# Reading an Antibody Interface on PilM

## The two sequences

The target was the type IV pilus biogenesis protein PilM from *Rosenbergiella*, possibly one domain of it. The binder was an antibody Fv. All structures here were predicted, and every verdict on binding was computed from those models, not measured.

Target: MRSAEYDARYIVDYVDEISELQYKYPELPITEIPSLIKEKEAIRIFHVSSDEKLYLWVNNEDSLYSSLNDALGGSLVLGYYKQGVILNSFGSIVDARPPQGITEGSLVIIFRN

Starting binder: VH: QVQLVQSGAEVKKPGSSVKVSCKASGGRLRFYQISWVRQAPGQGLEWMGGILQVVDSINYAQKFQGRVTITADESTSTAYMELSSLRSEDTAVYYCARFTPSEKLEVFWGQGTLVTVSS VL: DIVMTQSPDSLAVSLGERATINCKSSQSILDSSNQKIALAWYQQKPGQPPKLLIYWASTRASGVPDRFSGSGSGTDFTLTISSLQAEDVAVYYCQQYYNFVWTFGQGTKVEIK

Modelled complex:
Amino acid sequence: MRSAEYDARYIVDYVDEISELQYKYPELPITEIPSLIKEKEAIRIFHVSSDEKLYLWVNNEDSLYSSLNDALGGSLVLGYYKQGVILNSFGSIVDARPPQGITEGSLVIIFRN
Amino acid sequence: QVQLVQSGAEVKKPGSSVKVSCKASGGRLRFYQISWVRQAPGQGLEWMGGILQVVDSINYAQKFQGRVTITADESTSTAYMELSSLRSEDTAVYYCARFTPSEKLEVFWGQGTLVTVSS
Amino acid sequence: DIVMTQSPDSLAVSLGERATINCKSSQSILDSSNQKIALAWYQQKPGQPPKLLIYWASTRASGVPDRFSGSGSGTDFTLTISSLQAEDVAVYYCQQYYNFVWTFGQGTKVEIK
Repeated sequence: MRSAEYDARYIVDYVDEISELQYKYPELPITEIPSLIKEKEAIRIFHVSSDEKLYLWVNNEDSLYSSLNDALGGSLVLGYYKQGVILNSFGSIVDARPPQGITEGSLVIIFRN
Repeated sequence: QVQLVQSGAEVKKPGSSVKVSCKASGGRLRFYQISWVRQAPGQGLEWMGGILQVVDSINYAQKFQGRVTITADESTSTAYMELSSLRSEDTAVYYCARFTPSEKLEVFWGQGTLVTVSS
Repeated sequence: DIVMTQSPDSLAVSLGERATINCKSSQSILDSSNQKIALAWYQQKPGQPPKLLIYWASTRASGVPDRFSGSGSGTDFTLTISSLQAEDVAVYYCQQYYNFVWTFGQGTKVEIK
């Protein structure tokens, strides 16, 4: 079993690729960027878009939230999908109407376009 | 409107090479996969390869690996396919296609370029 | 390379009757990041480039009549023309496009009986 730090590093690298493309090509909608990236990793990072926001989500695991929060430095919205909303680690709603298709309990990263 | 215009028909001798161009309008070329598909007379569609510049991705079908080179020049909005060591069985219509596997998938095709290889 | 196998090679159907074309992939073409099957169906008439009918296995492309439908799961896929019209005489191809690599089936010629 890989550590949460390893999984977090992989996820951060994927987030960084999206952010770099968005920065380099401002005319490219953030919601289209995942369709341009080849699927080749064992860790499944899922995506869905709604209201010009990109939602990345992964299956949660112990310590993954804290590892991602540390690595991302609070620069993106991070939370858990629970019962139709996204909550932060304090239980506050960070997104009240996420799109359908996100697996219950998943860890979610949100980009605004 | 999206339009893909290919270079004109060519007649080639065996052992030579051909380079077909595909000029695309309607957006920046680097954001789309440009694929090359050929069709020999009376035969089916055969993918040769494709390029997606924005992520530096080039893929070739195994059958053509080593004989085909696909490139693109964003400054002229033109993609190219070069097929070397031509044989008579390479006689076909060669199409380019603009493609993105987004949620609303679109594909646009060039008009086709007939390449005839005759001894 | 992923092999796409169509059946039958040719099909003769009376006007107004159902035409069914099958396609099988040699391995999974599920894009796990968006949970969709990377499969398209094309119609081609003589002297023309292919025309997209169906993508993501079951989504009808814009302007395509309701009589065309796609279905399937795993590695087995089907194109159905519910009521064959004279203008539907053509060759039909399935195509996989998983991870920016394409493979076409060999084609199915549909004729009026």

H: marks the binder's heavy chain and L: its light chain; residues without a prefix belong to the target. Numbering runs sequentially along each chain.

## The site

The heavy chain covered Y25, E27, L28 and L36, a patch of nonpolar and aromatic surface with an acid in it. H:R28 and H:R30 supplied positive charge there, and H:F31, H:L52 and H:V54 supplied nonpolar surface. The light chain worked mainly around E39, with K38, R44 and H47 close by. The first incumbent was this starting design.

## CDR-H2 at L36, CDR-L1 at E39

Trial 1 paired H:L52F + L:L30G. H:L52 packed against L36, while L:L30 only grazed E39. Once the double variant was considered, binding was expected to decrease greatly relative to the incumbent, which stayed. Neither new side chain was placed with confidence, so the contacts explain little; the larger phenylalanine may have fitted poorly beside L36.

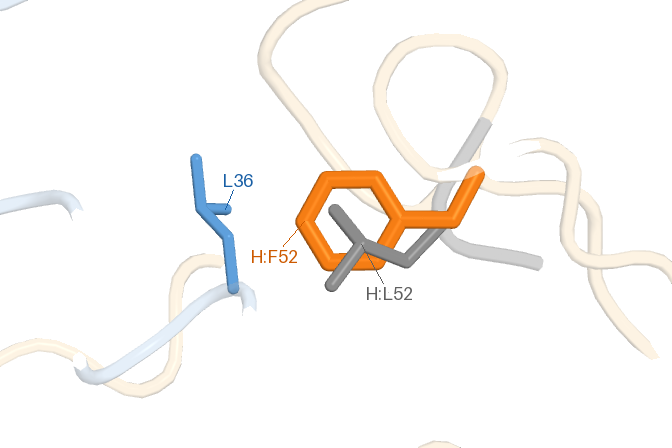
Close-up of H:L52F near L36 of the target, with the old side chain gray, the new one orange and target residues blue. Here and below, any dashes link polar atoms that lie close in one sampled model; some don't hold up in repeat predictions, and the text doesn't count them.

Trial 2 paired L:S32R + L:S33G. L:S32 hydrogen-bonded to E39 through both backbone and side chain, and its side chain also met R44. L:S33 made backbone hydrogen bonds to E39 and H47. With both mutations in place, the target was predicted to be engaged better than by the incumbent, so they were carried forward. L:R32 gained a salt bridge with E39 and a hydrogen bond to the backbone of K40, though it sat near the like charge of R44. L:G33 kept the backbone bonds. Elsewhere, H:S102 now hydrogen-bonded to E32, and L:F100 reached I37. Opposite charge at E39 probably helped, but the two mutations were not separated.

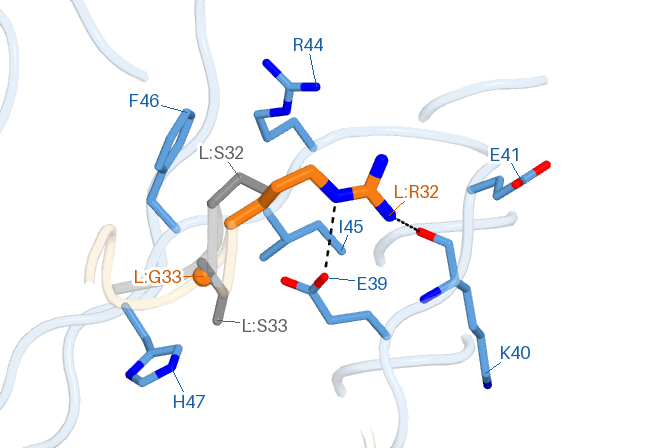
Close-up of L:S32R and L:S33G near E39, R44 and H47.

## CDR-H1 at Y25, CDR-L3 at E39

Trial 3 paired H:R30T + H:F31L. H:R30 hydrogen-bonded to Y25 and packed on it; H:F31 packed on Y25, E27 and L28. Regarding the target, the variant was predicted to be a much worse binder than the incumbent, which was retained. H:T30 held no steady contact, while H:L31 still packed on the same three residues. The hydrogen bond from H:S102 to E32 also disappeared. Losing arginine's long, polar reach to Y25 is a likely contributor.

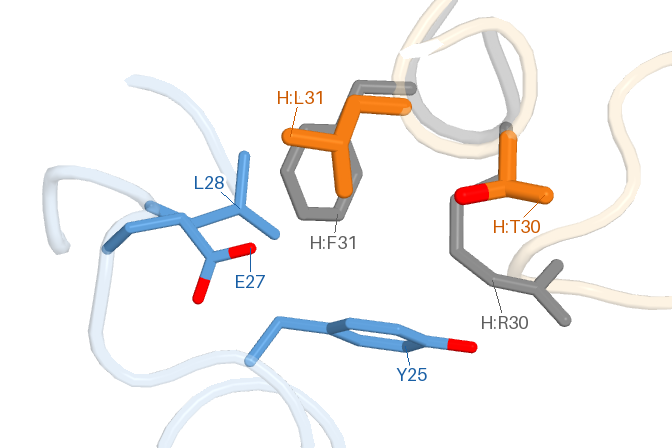
Close-up of H:F31L and H:R30T near Y25, E27 and L28.

Trial 4 paired L:L30Y + L:Y98W. L:L30 still only grazed E39, whereas L:Y98 both hydrogen-bonded to it and packed on it. It was binding to the target that was assessed, and the variant was predicted to bind far less strongly than the incumbent, which stayed. L:Y30 touched E39 no more than leucine had; L:W98 kept the hydrogen bond but lost the packing. That loss seems too small to account for so large a drop.

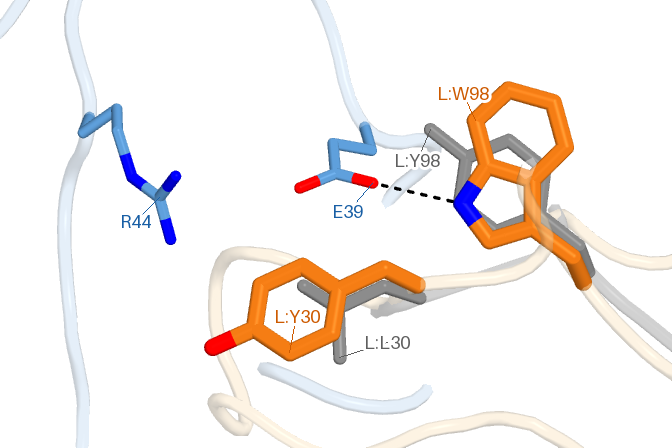
Close-up of L:Y98W and L:L30Y near E39 and R44.

## CDR-H3 at E32, CDR-L1 between E39 and R44

Trial 5 paired H:S102R + L:R32F. H:S102 hydrogen-bonded to E32, and L:R32 held the contacts gained in trial 2. Under this pair, predicted affinity for the target went up, and both mutations were carried forward. H:R102 packed on E32 and formed a salt bridge with it. L:F32 gave up its salt bridge to E39 but kept the backbone hydrogen bond and packed on E39 and R44, now without like charge near R44. The new charge pair at E32 is the plainest likely reason, though L:F32 may have contributed.

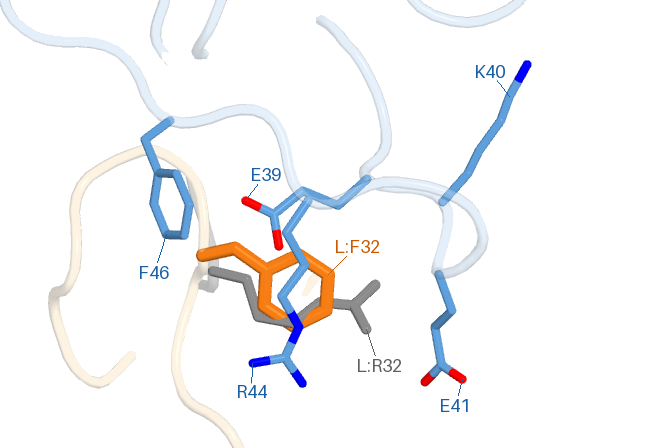
Close-up of L:R32F near E39 and R44.

Trial 6 paired H:L52Y + L:D31R. H:L52 packed on L36, and L:D31 lay close to the like charge of E39. Variant H:L52Y + L:D31R, judged against the target: a large predicted loss in affinity, and the incumbent stayed. Neither new side chain had a reliable position, so the contacts cannot say why. Tyrosine's size and polar hydroxyl may have suited L36 poorly.

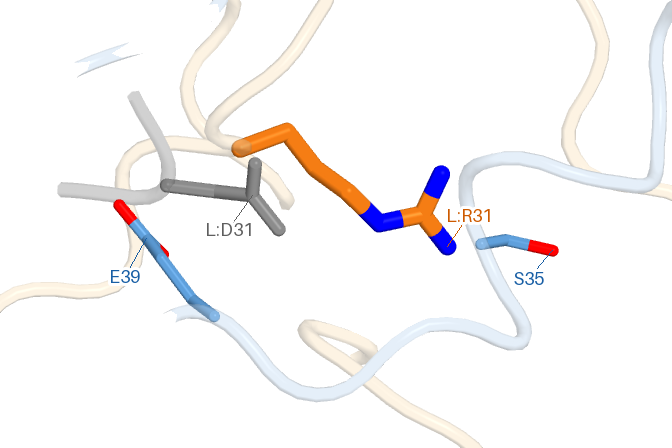
Close-up of L:D31R near S35 and E39.

## CDR-H2 and CDR-L3 around K38

Trial 7 paired H:N59Y + L:F100L. H:N59 hydrogen-bonded to K38, and L:F100 packed on L36 and K38. Once this variant was considered, binding was expected to decrease relative to the incumbent, which was kept. H:Y59 packed on K38 in place of the hydrogen bond, while L:L100 merely grazed S35 and L36. The loss of aromatic surface at L:100 probably mattered.

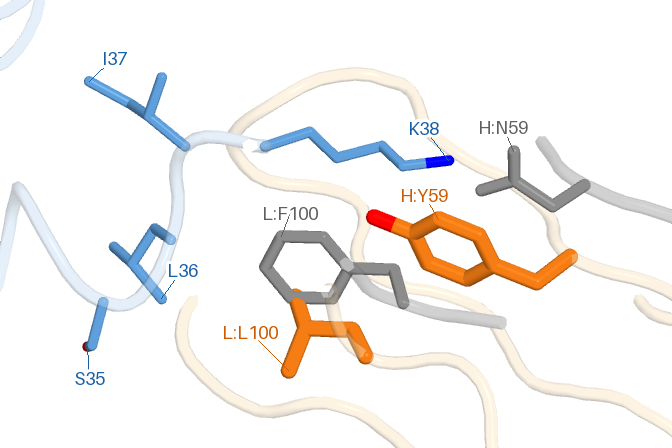
Close-up of L:F100L and H:N59Y near L36 and K38.

Trial 8 paired H:F31Y + L:F32S. H:F31 packed on Y25, E27 and L28; L:F32 packed on E39 and R44 and made a backbone hydrogen bond to E39. With both in place, the target was predicted to be engaged worse than by the incumbent, which stayed. H:Y31 kept its packing and added a hydrogen bond to E27. L:S32 kept the backbone bond and gained a side-chain one to E39, but packed only on R44. The contacts point towards the lost aromatic surface at L:32, without proving it.

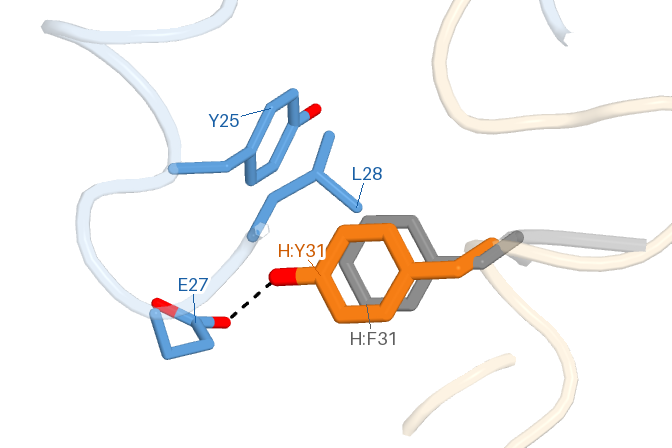
Close-up of H:F31Y near Y25, E27 and L28.

## CDR-H2 at L21

Trial 9 paired H:V55Y + L:Y98K. H:V55 packed on L21, and L:Y98 hydrogen-bonded to E39. Regarding the target, the variant was predicted to be a much worse binder than the incumbent, which was retained. Neither replacement was placed confidently. Tyrosine may simply have been too large beside L21.

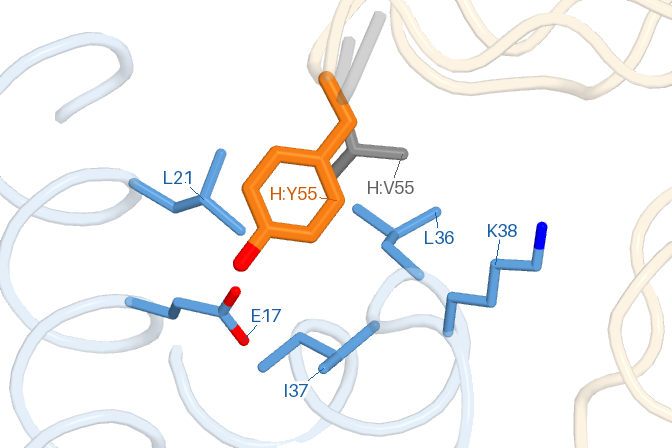
Close-up of H:V55Y near L21 and L36.

Trial 10 paired H:V55K + L:D31R, again replacing the valine at L21 and the aspartate near E39. The variant's binding to the target was predicted to be far weaker than the incumbent's, so nothing changed hands. Both new side chains lacked a dependable position. A charged lysine would be expected to suit nonpolar L21 poorly.

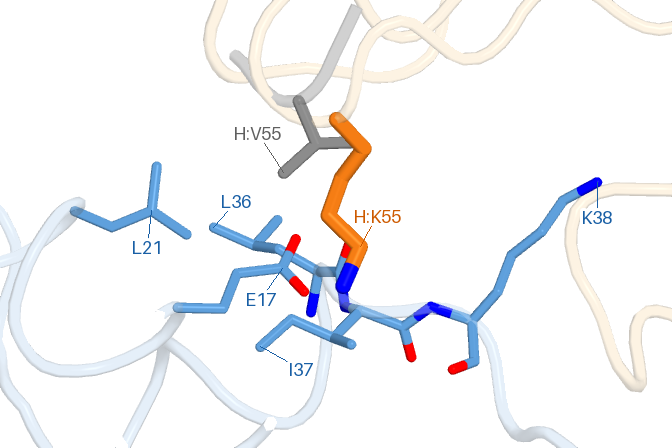
Close-up of H:V55K, laid onto the earlier design's pose, near L21 and L36.

## The nonpolar patch and its neighbours

Trial 11 paired H:F31A + H:L52I. H:F31 packed on Y25, E27 and L28, and H:L52 on L36. Under this pair, predicted affinity for the target went down, and the incumbent stayed. H:A31 only grazed L28 and L36, and H:I52 only grazed L36; H:V54 also lost its packing on L36. H:R30 exchanged its hydrogen bond to Y25 for a salt bridge with E27, H:R102 hydrogen-bonded to S35, and L:F100 packed on S35. Those gains probably did not repay the lost nonpolar contact.

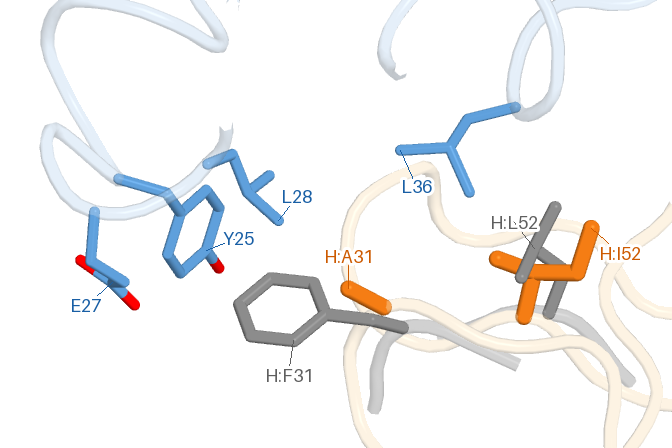
Close-up of H:F31A and H:L52I near Y25, L28 and L36.

Trial 12 paired H:P101D + L:F100Y. H:P101 grazed S35, and L:F100 packed on L36 and K38. Variant H:P101D + L:F100Y, judged against the target: a predicted loss in affinity, with the incumbent kept. H:D101 formed a salt bridge with K38, as did L:D31, which no longer crowded E39. L:Y100 hydrogen-bonded to the backbone of S35 and packed on K38, but not on L36. H:V55 lost L21, and H:N59 lost its bond to K38. Again, new polar contacts seemingly failed to offset lost nonpolar ones.

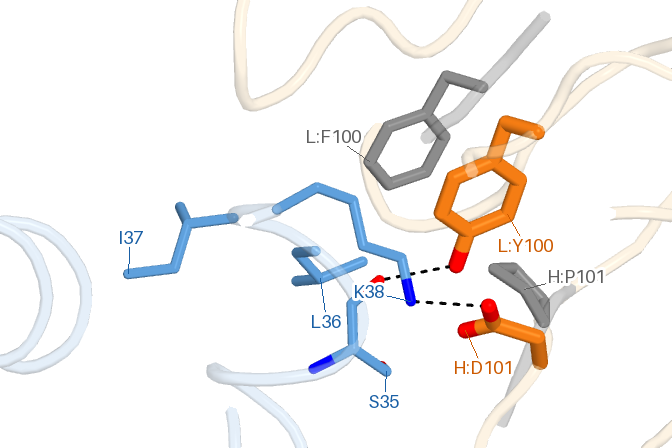
Close-up of L:F100Y and H:P101D near S35, L36 and K38.

Trial 13 paired H:N59W + L:D31R. H:N59 hydrogen-bonded to K38, and L:D31 sat near the like charge of E39. Once this variant was considered, binding was expected to stay about level with the incumbent, which was retained. H:W59 packed on K38. L:R31 packed on E39 and hydrogen-bonded to H47 and to the backbone of P34. The new contacts may roughly have balanced the lost hydrogen bond.

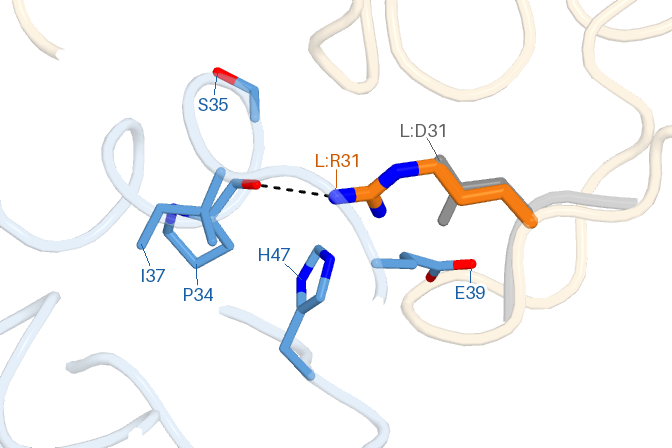
Close-up of L:D31R near P34, E39 and H47.

Trial 14 paired H:R30Q + L:N34S. H:R30 hydrogen-bonded to Y25 and packed on it; L:N34 only grazed H47. With both in place, the target was predicted to be engaged worse than by the incumbent, which stayed. H:Q30 only grazed Y25, and L:S34 touched H47 as lightly as asparagine had. L:F100 gained packing on S35. The shorter, uncharged glutamine probably cost contact at Y25.

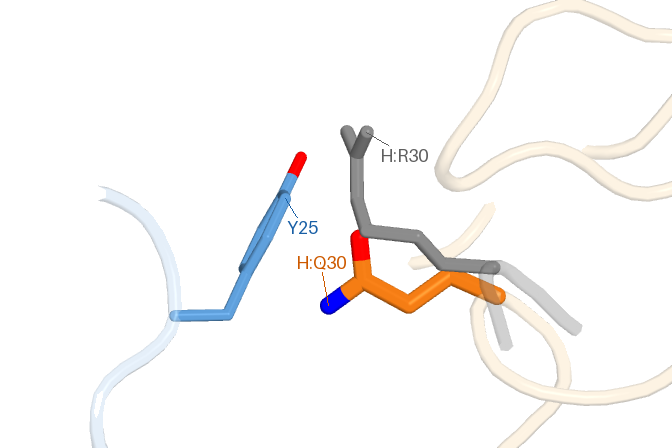
Close-up of H:R30Q near Y25.

Trial 15 paired L:F32S + L:G33S, restoring both starting serines. L:F32 packed on E39 and R44, and both residues made backbone hydrogen bonds to E39. Regarding the target, the variant was predicted to be a much worse binder than the incumbent, which was kept. L:S32 hydrogen-bonded to E39 and R44 but packed only on R44; L:S33 kept glycine's backbone bonds. Less aromatic surface at L:32 is a plausible cause, though the contacts do not explain the full size of the drop.

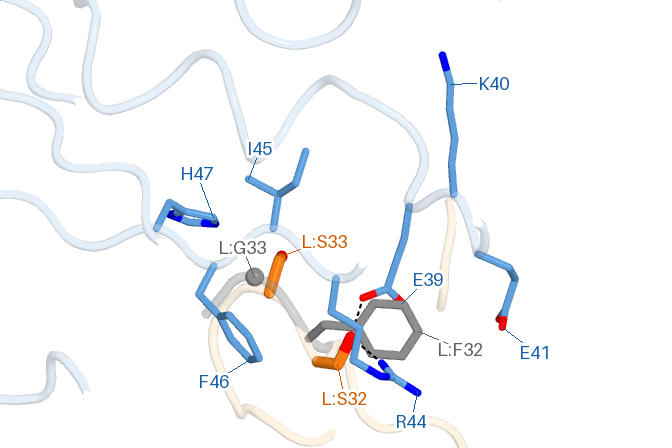
Close-up of L:F32S and L:G33S near E39, R44 and H47.

The overall best was therefore the trial 5 design, which carried H:S102R + L:S32F + L:S33G relative to the start. It was predicted to bind far better than the starting design, with moderate confidence in its modelled interface.

Final binder: VH: QVQLVQSGAEVKKPGSSVKVSCKASGGRLRFYQISWVRQAPGQGLEWMGGILQVVDSINYAQKFQGRVTITADESTSTAYMELSSLRSEDTAVYYCARFTPREKLEVFWGQGTLVTVSS VL: DIVMTQSPDSLAVSLGERATINCKSSQSILDFGNQKIALAWYQQKPGQPPKLLIYWASTRASGVPDRFSGSGSGTDFTLTISSLQAEDVAVYYCQQYYNFVWTFGQGTKVEIK

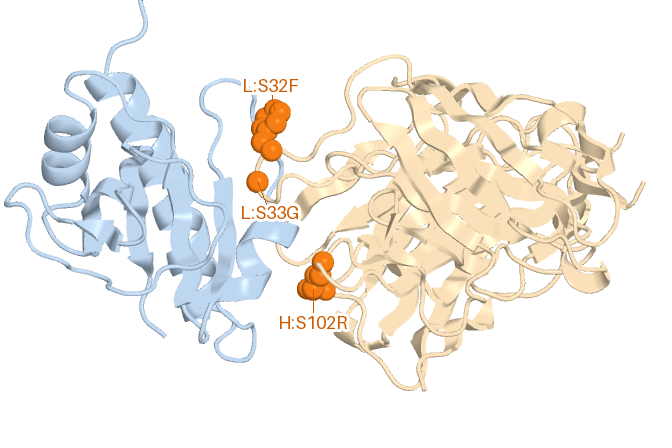
The whole final complex, with the target pale blue, the binder pale orange and the side chains that differ from the start as orange spheres.

## What this target wants from a binder

The predictions favor nonpolar side chains of the right size along the heavy chain: phenylalanine at H:31 for Y25 and L28, leucine at H:52 for L36, and valine at H:55 for L21. Every replacement tried at these positions belonged to a losing pair, so the pattern is consistent, but no single mutation was isolated.

They also favor arginine where it meets Y25 or an acid. At H:30, threonine and glutamine both came with losses. At H:102, arginine paired with E32 in a winning combination. H:R28 formed a salt bridge with E27 but was never varied.

On the light chain, the predictions favor phenylalanine at L:100, against L36 and K38, and at L:32, beside E39 and R44. Arginine at L:32 also came with a gain over serine, so that position accepts more than one chemistry. Glycine at L:33 retained the backbone bonds. Tyrosine at L:98 looks worth keeping for E39, since tryptophan and lysine both appeared in large losses.

Some positions look more tolerant. Tryptophan at H:59 and arginine at L:31 together held level, although L:D31R also appeared in two heavily losing pairs.

The predictions advise against placing charge or extra bulk beside L21, enlarging the side chain at L36, or trading nonpolar contact for new polar bonds.